Sequence edits in a minibinder against sarcosine oxidase subunit gamma

Target, sarcosine oxidase subunit gamma from Jannaschia helgolandensis: MSDISITVRPPVGMITLRGDMTALGKATKKVAACALPPMRMSTASDTGRLMWMSPDELMLVCDHSDADRLVADMTQVLGTAFTTVINVSDARQIFDIKGIDTENLLSKLMPVNFDTFAETEVRRTRMAQIPAAIWREGDRWRVMCFRSVALYAEDVLRNAMPVGA

Starting binder, 64 residues: GRKLTPKEAFIIFDIAYEDGYVDVAQSVDDNDPEEGLKDPEARKEYEELKEIFKKVHAYIKSEQ

Modelled complex:
């Protein structure tokens, strides 16, 4: 039986977009081929995954090497609209969690019902005591938090693993 | 001390926003942020974060 694996993701492109959601959605559709997602959902393309984070916030997860170009292109499309598009890749950390019973591990740490978690759902929640976002990517769960607390987040995840399974 | 770059100023705001908004949304309904924001105190805190964002946005624009 394979155990749960926790991977500290190498650099990933992460772009925060804030402001007028209609304007943001037009820019992300044009530049990244991602339609504006519904509340608490995500949309995806070959470029990346665009996640709804709050009523005036989106997050685009993409290849790290694409992030600055995507910011520049979306900023050009948005022009003088009341929006902010910022590459935050160096301020965030993503963890991949994979394996049998991963949902049991995660439910110890966050108030999320994994039985009803939709394929495109994104949940902004607390993992233990820190803000985090969680979503599904293929056969793994992804947890995102601020880099400033990434060592704590890793410890929390590893300490929740089953002992002597 | 040095002057903050626009990116640094935004990241400081982003951290403060996350601490404020996520705690508010989680305390009332973690599956529906708009339902959570029906609470008057939660709405007030959210509106204060939006006012801070306006200041950060103005700073970013002034440093172009």
């Amino acid at each position: 039986m394979s155990d749960i694996s926790i991977t500290v993701r190498p650099p990933v492109g992460m772009i925060t977009l804030r402001g007028d959601m209609t304007a943001l959605g037009k820019a992300t559709k044009k530049v990244a081929a991602c339609a504006l997602p519904p509340m608490r959902m995500s949309t995806a393309s070959d470029t990346g995954r665009l996640m709804w984070m709050s009523p005036d916030e989106l997050m685009l997860v993409c290849d790290h090497s694409d992030a600055d170009r995507l910011v520049a292109d979306m900023t050009q499309v948005l022009g003088t609209a009341f929006t902010t598009v910022i590459n935050v890749s160096d301020a965030r950390q993503i963890f991949d969690i994979k394996g049998i019973d991963t949902e049991n591990l995660l439910s110890k740490l966050m108030p999320v019902n994994f039985d009803t978690f939709a394929e495109t759902e994104v949940r902004r929640t607390r993992m233990a005591q820190i803000p985090a976002a969680i979503w599904r990517e293929g056969d793994r769960w992804r947890v995102m938090c601020f880099r400033s607390v990434a060592l704590y987040a890793e410890d929390v995840l590893r300490n929740a693993m089953p002992v002597g399974a | 001390g040095r002057k903050l770059t626009p990116k640094e100023a935004f990241i400081i705001f982003d951290i403060a926003y996350e601490d404020g908004y996520v705690d508010v949304a989680q305390s009332v309904d973690d599956n529906d942020p708009e339902e959570g924001l029906k609470d008057p105190e939660a709405r007030k805190e959210y509106e204060e974060l939006k006012e801070i964002f306006k200041k950060v946005h103005a700073y970013i624009k002034s440093e172009q």

The site on the target combined several arginines (R18, R40, R92, R123, R124 and R126) with nonpolar residues (F82, I86, P131 and F146) and an acidic pair (D56 and E57). Helix 1 of the starting binder made most of the contacts. The following loop reached target R40 and R123, helix 2 touched target M39, and helix 3 lay against target R18, F82, T83 and T84.

All structures and effects on binding described here were estimates from a structure prediction model, not measurements. Each mutant was made from, and compared with, the best design up to that point, termed the baseline. Edited positions always refer to the binder.

1. In silico, F to I at position 10 with D to E at position 30 lowered affinity for the target. Binder F10 had rested on target T16, R18, T84 and I86, while binder D30 had held target R123 through a salt bridge and a backbone hydrogen bond. The mutant could not be placed reliably, so the cause remained unclear. The starting design stayed the baseline.

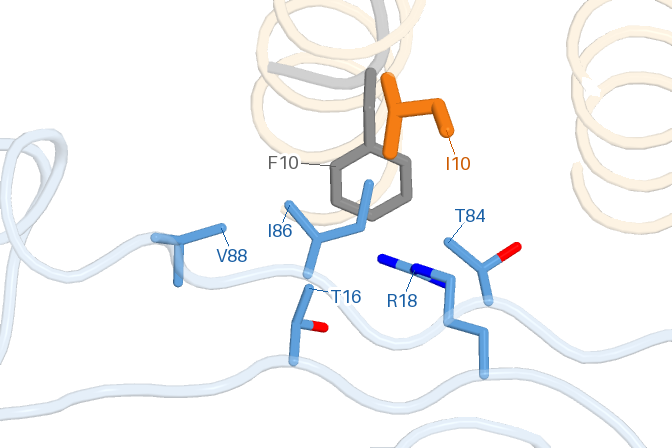
F to I at position 10 beside target T16, R18, T84 and I86, with the old side chain gray, the new one orange and target residues blue. Here and below, any dashes link polar atoms that lie close in one sampled model; some don't hold up in repeat predictions, and the text doesn't count them.

2. Substituting E to I at position 18 and Q to E at position 26 enhanced predicted affinity. In helix 1, position 18 traded a salt bridge with target R124 for packing against it and still touched target F146. Position 26 gained a salt bridge with target R126. Either the nonpolar contact or the new charge pair could have helped, and both edits were kept.

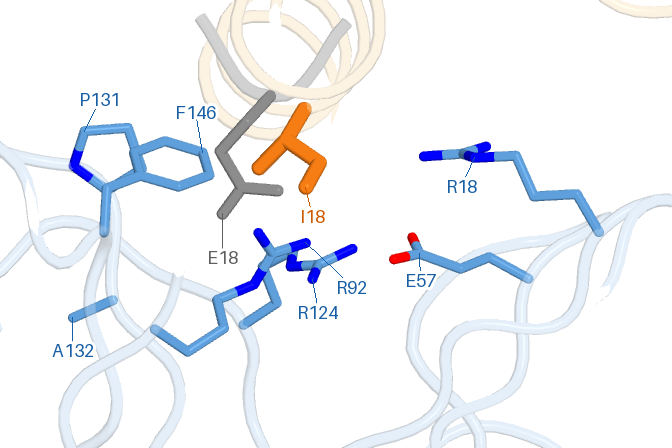
E to I at position 18, with target R124, P131 and F146.

3. With Y to N at position 17 and K to L at position 61, the modelled complex seemed much more loosely bound. Binder Y17 had packed against target R18 and hydrogen-bonded to target D56, whereas binder K61 had only grazed the surface. Loss of the ring was thus the likelier cause, although no dependable pose supported that inference. Both edits were dropped.

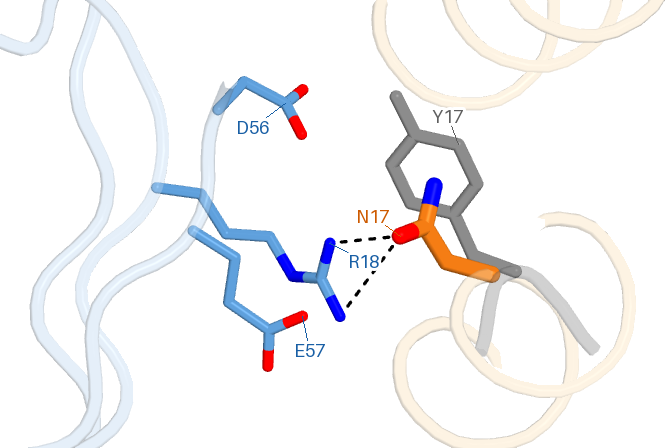
Y to N at position 17, with target R18, D56 and E57.

4. In silico, I to E at position 15 with F to Y at position 53 raised affinity greatly. Position 15 touched target F146 before and after. In helix 3, binder Y53 preserved the contact with target R18, added packing on target F82 and T84, and hydrogen-bonded to T84 and the backbones of R18 and T84. The added hydroxyl plausibly anchored the ring, though the two edits were not separated. Both entered the baseline.

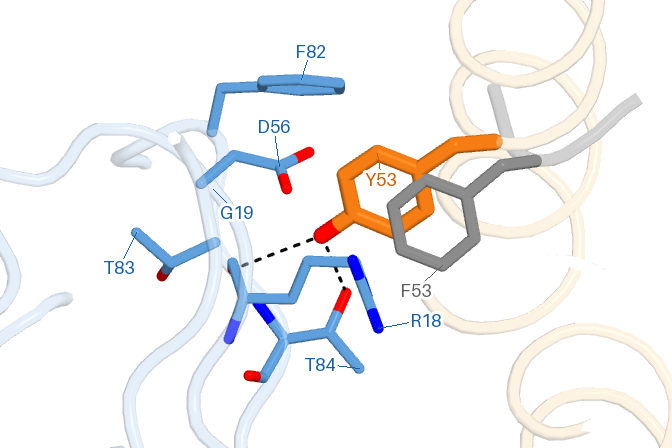
F to Y at position 53, with target R18, F82 and T84.

5. The substitutions Y to F at position 17 and N to E at position 31 enhanced computed affinity. Binder F17 stayed on target R18 without the hydrogen bond to target D56, suggesting that this hydroxyl was dispensable. Loop position 31 exchanged contacts with target R123 and R124 for a hydrogen bond from its backbone to target R40. Binder F10 and F13 also gained packing on target R18, and binder I11 on target V88. Both edits were carried forward.

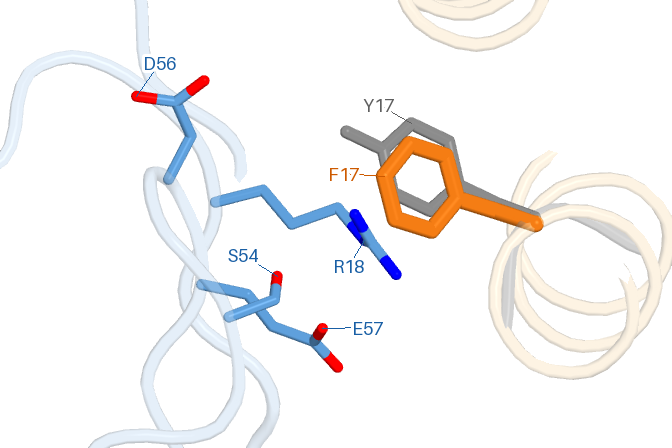
Y to F at position 17, with target R18, S54 and D56.

6. With I to A at position 18, D to E at position 19 and A to L at position 25, the predicted complex seemed more tightly bound. Binder A18 lay against target P131 and F146, leaving target R124, which binder L25 now brushed. Binder E19 retained the salt bridge to target R126. Binder D14, E15 and F17 gained contacts with target F146, S148 and S54, respectively, although binder E26 lost salt bridges to target R40 and R123. Helix 1 may have settled more favorably, and all three edits were kept.

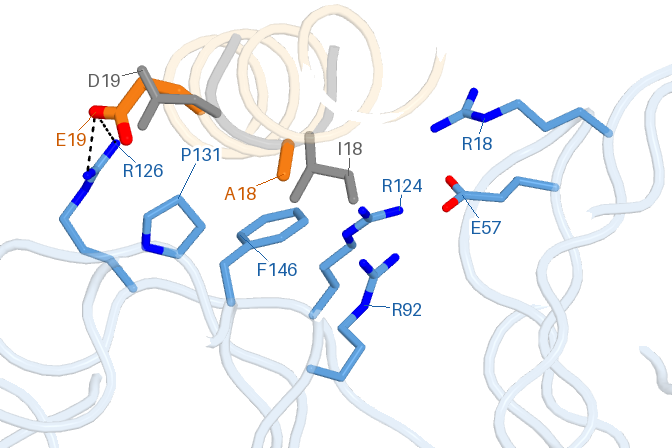
I to A at position 18 and D to E at position 19, with target R124, R126, P131 and F146.

7. In silico, E to K at position 26 lowered affinity. The glutamate had formed a salt bridge with target R126, whereas the lysine found no lasting partner, and binder V22 also lost contact with that arginine. This single edit suggested a preference for negative charge beside target R126. The baseline was unchanged.

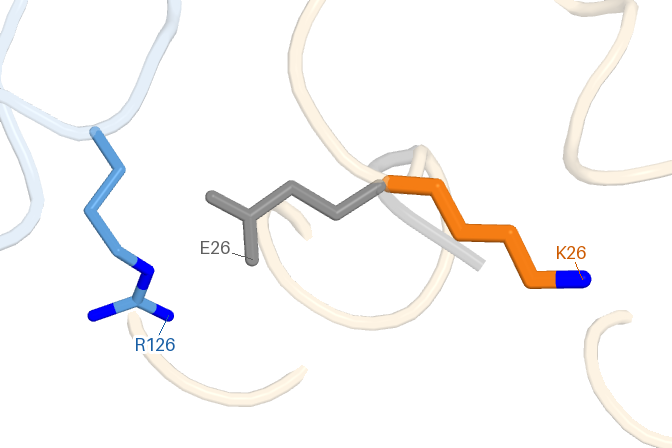
E to K at position 26, with target R126.

8. The Y to Q substitution at position 53 reduced predicted affinity. Glutamine only skimmed target R18 and D56, giving up the tyrosine's packing on target R18, F82 and T84 and its hydrogen bonds to T84. New contacts from binder H57 to target T83 and T84 apparently could not make up for the ring. Tyrosine was retained.

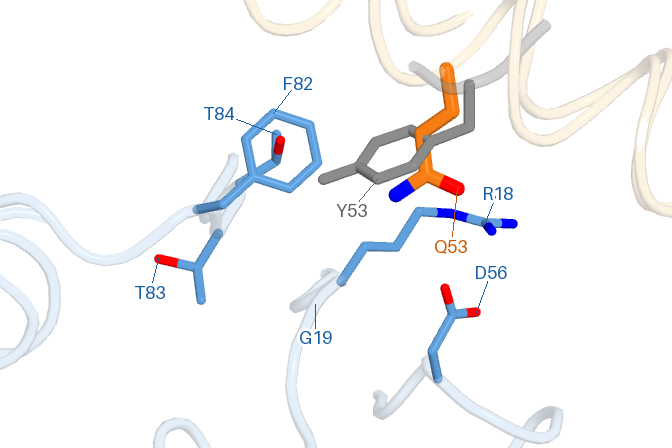
Y to Q at position 53, with target R18, D56, F82 and T84.

9. With I to V at position 60, the modelled complex seemed more loosely bound. Isoleucine had lightly touched target T84 and I86, and the shorter valine reached only I86. Binder Y46 also lost its hydrogen bond to target D56. These small changes did not clearly explain the result, and the edit was discarded.

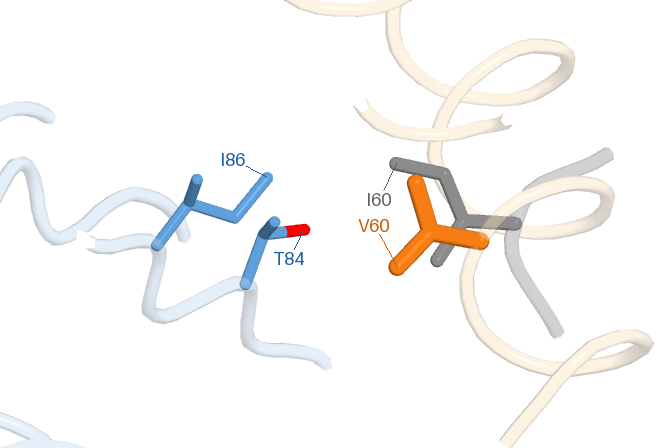
I to V at position 60, with target T84 and I86.

10. In silico, K to Q at position 50 raised affinity. A salt bridge to target D56 became a hydrogen bond, and binder K54 gained packing on target F82. A neutral amide may have suited this spot because it could engage the aspartate without bringing positive charge near target R18. The edit joined the baseline.

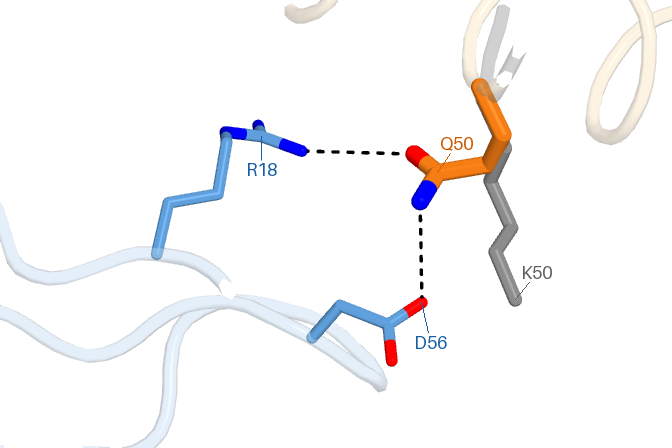
K to Q at position 50, with target R18 and D56.

11. Substituting E to K at position 34 and H to K at position 57 reduced expected affinity. Both lysines preserved the earlier contacts, the first with target M39 and the second with target F82 and T83. The cost may have been indirect, since binder E31 lost target P111, and binder Y46 and Y53 lost hydrogen bonds to target D56 and the R18 backbone, respectively. Neither edit was kept.

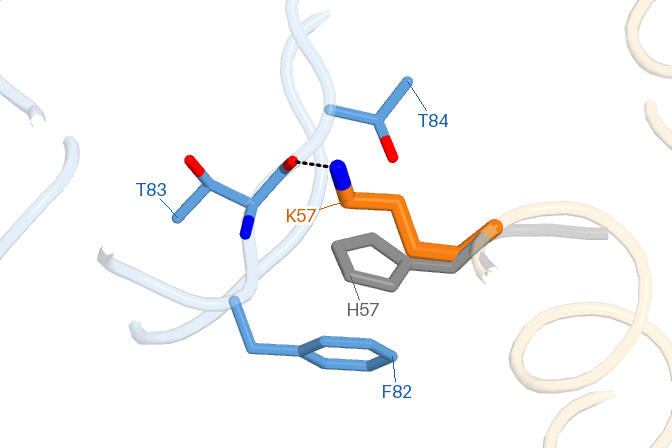
H to K at position 57, with target F82, T83 and T84.

12. With F to Y at position 13 and H to K at position 57, the computed complex seemed more loosely bound. Binder Y13 added a hydrogen bond to target R18, and binder K57 matched the histidine's contacts. However, binder K7 lost packing on target I86, as did binder E31 on target P111 and R123, perhaps outweighing the new bond. The baseline stood.

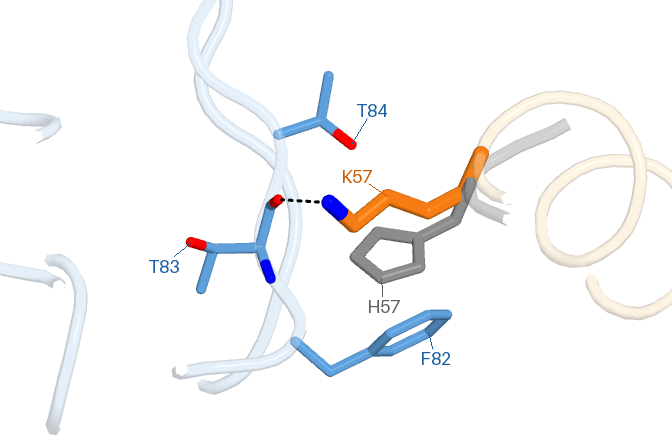
H to K at position 57, beside target F82, T83 and T84.

13. In silico, F to H at position 17 with E to K at position 34 lowered affinity sharply. The smaller, more polar histidine still met target R18 but no longer target S54, and position 34 shifted from target M39 to P55. In the loop, binder D30 lost its salt bridge to target R40 and its backbone hydrogen bond to target R123. Both edits were dropped.

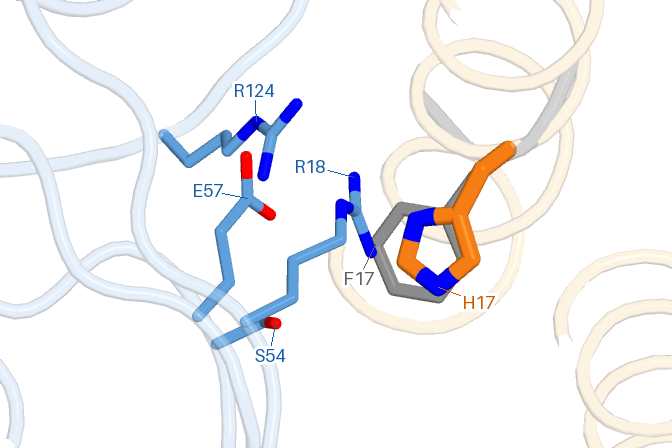
F to H at position 17, with target R18 and S54.

14. The substitutions F to H at position 17 and H to K at position 57 greatly reduced predicted affinity. Binder H17 hydrogen-bonded to target R18 but again lost target S54. Binder K57 lacked the bond to the target T83 backbone, and binder E31 lost packing on target P111, R123 and T125. A polar contact seemed a poor replacement for the phenyl ring's packing, and neither edit was retained.

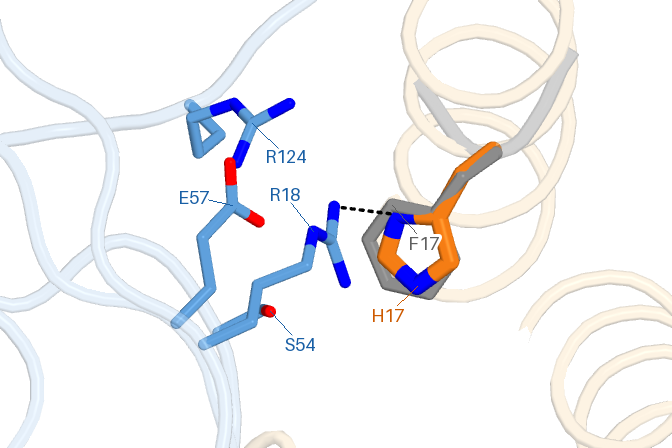
F to H at position 17, with target R18, S54 and E57.

15. With A to L at position 18 and E to H at position 31, the modelled complex seemed more loosely bound. Binder L18 added contact with target R124, while binder E15 lost its hydrogen bond to target S148. Binder H31 kept only target P111, forfeiting a salt bridge to target R123 and a hydrogen bond to target T125. Either the added bulk or the lost charge could have been responsible. The baseline was unchanged.

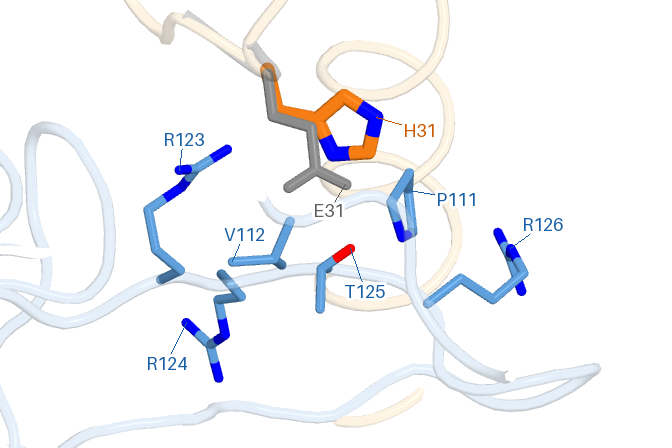
E to H at position 31, with target P111, R123 and T125.

16. In silico, A to L at position 16, F to H at position 17 and H to K at position 57 together lowered affinity markedly. Position 16 made no persistent contact in either form, and position 57 kept its partners. Binder H17 again gained a hydrogen bond to target R18 and lost target S54, while binder Y53 lost its bond to the target R18 backbone. None of the edits was kept.

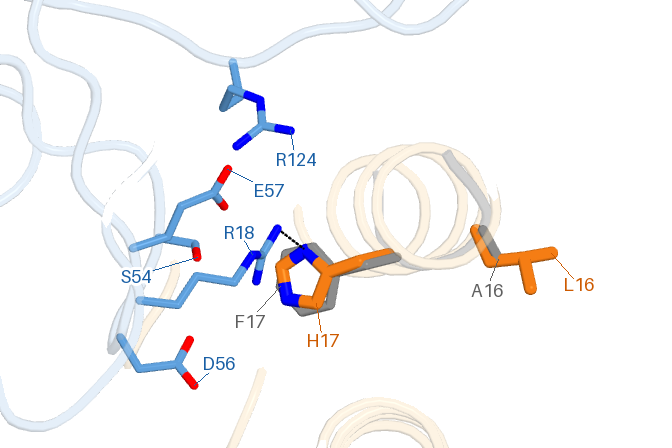
F to H at position 17 and A to L at position 16, with target R18, S54 and D56.

17. Substituting F to H at position 17, A to D at position 18 and E to K at position 34 strongly reduced computed affinity. Binder D18 formed a salt bridge with target R124 but left target P131. Binder H17 and K34 had no stable contacts, and binder D30 lost its backbone hydrogen bonds to target R40 and R123. These edits were discarded. Every mutant carrying H17 fared far worse, which implicated that residue, although it was never tested alone.

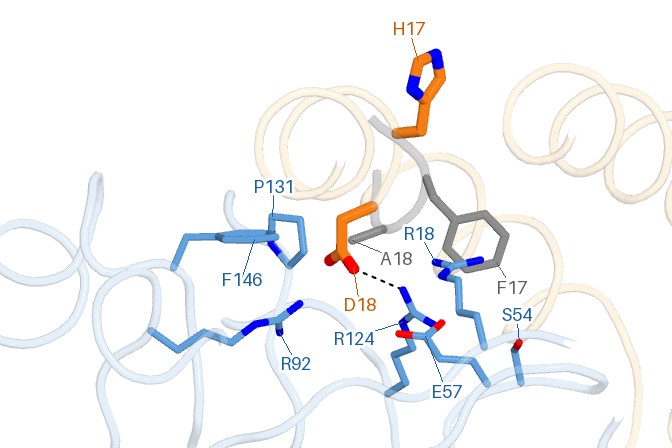
A to D at position 18 and F to H at position 17, with target R18, R124, P131 and F146.

The best design overall was mutant 10, which also carried the edits of mutants 2, 4, 5 and 6. Its interface was modelled with confidence, and it was predicted to bind far better than the start.

Final binder: GRKLTPKEAFIIFDEAFAEGYVDVLESVDDEDPEEGLKDPEARKEYEELQEIYKKVHAYIKSEQ

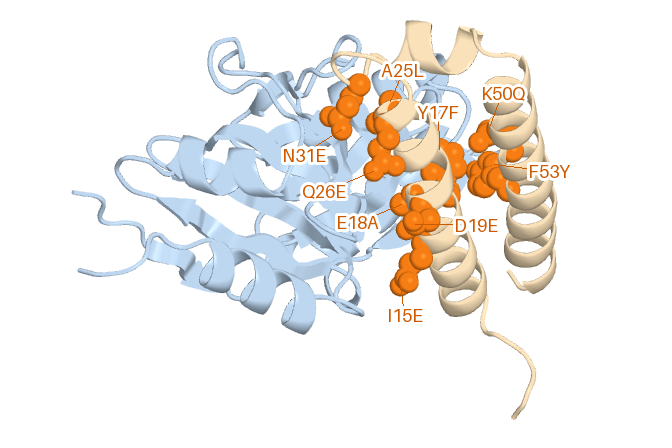
The final complex, with the target pale blue, the binder pale orange and side chains that differ from the start as orange spheres.

The predictions favored aromatic side chains around target R18, supplied by binder F10, F13, F17 and Y53. Position 53 did best with tyrosine, which offered both packing and hydrogen bonds, and position 17 with phenylalanine. Alanine at position 18 fitted against target P131 and F146, although its contribution was never isolated.

Around this core, the favored design paired acids with the other arginines: binder D14 with target R92, binder E19, D23 and E26 with target R126, and binder D30 and E31 with target R123. Neutral glutamine was preferred to lysine at position 50, beside target D56. Single edits argued against lysine at position 26, glutamine at 53 and valine at 60. Combined edits suggested, less directly, avoiding histidine or asparagine at position 17, histidine at 31, and lysine at 34 or 57.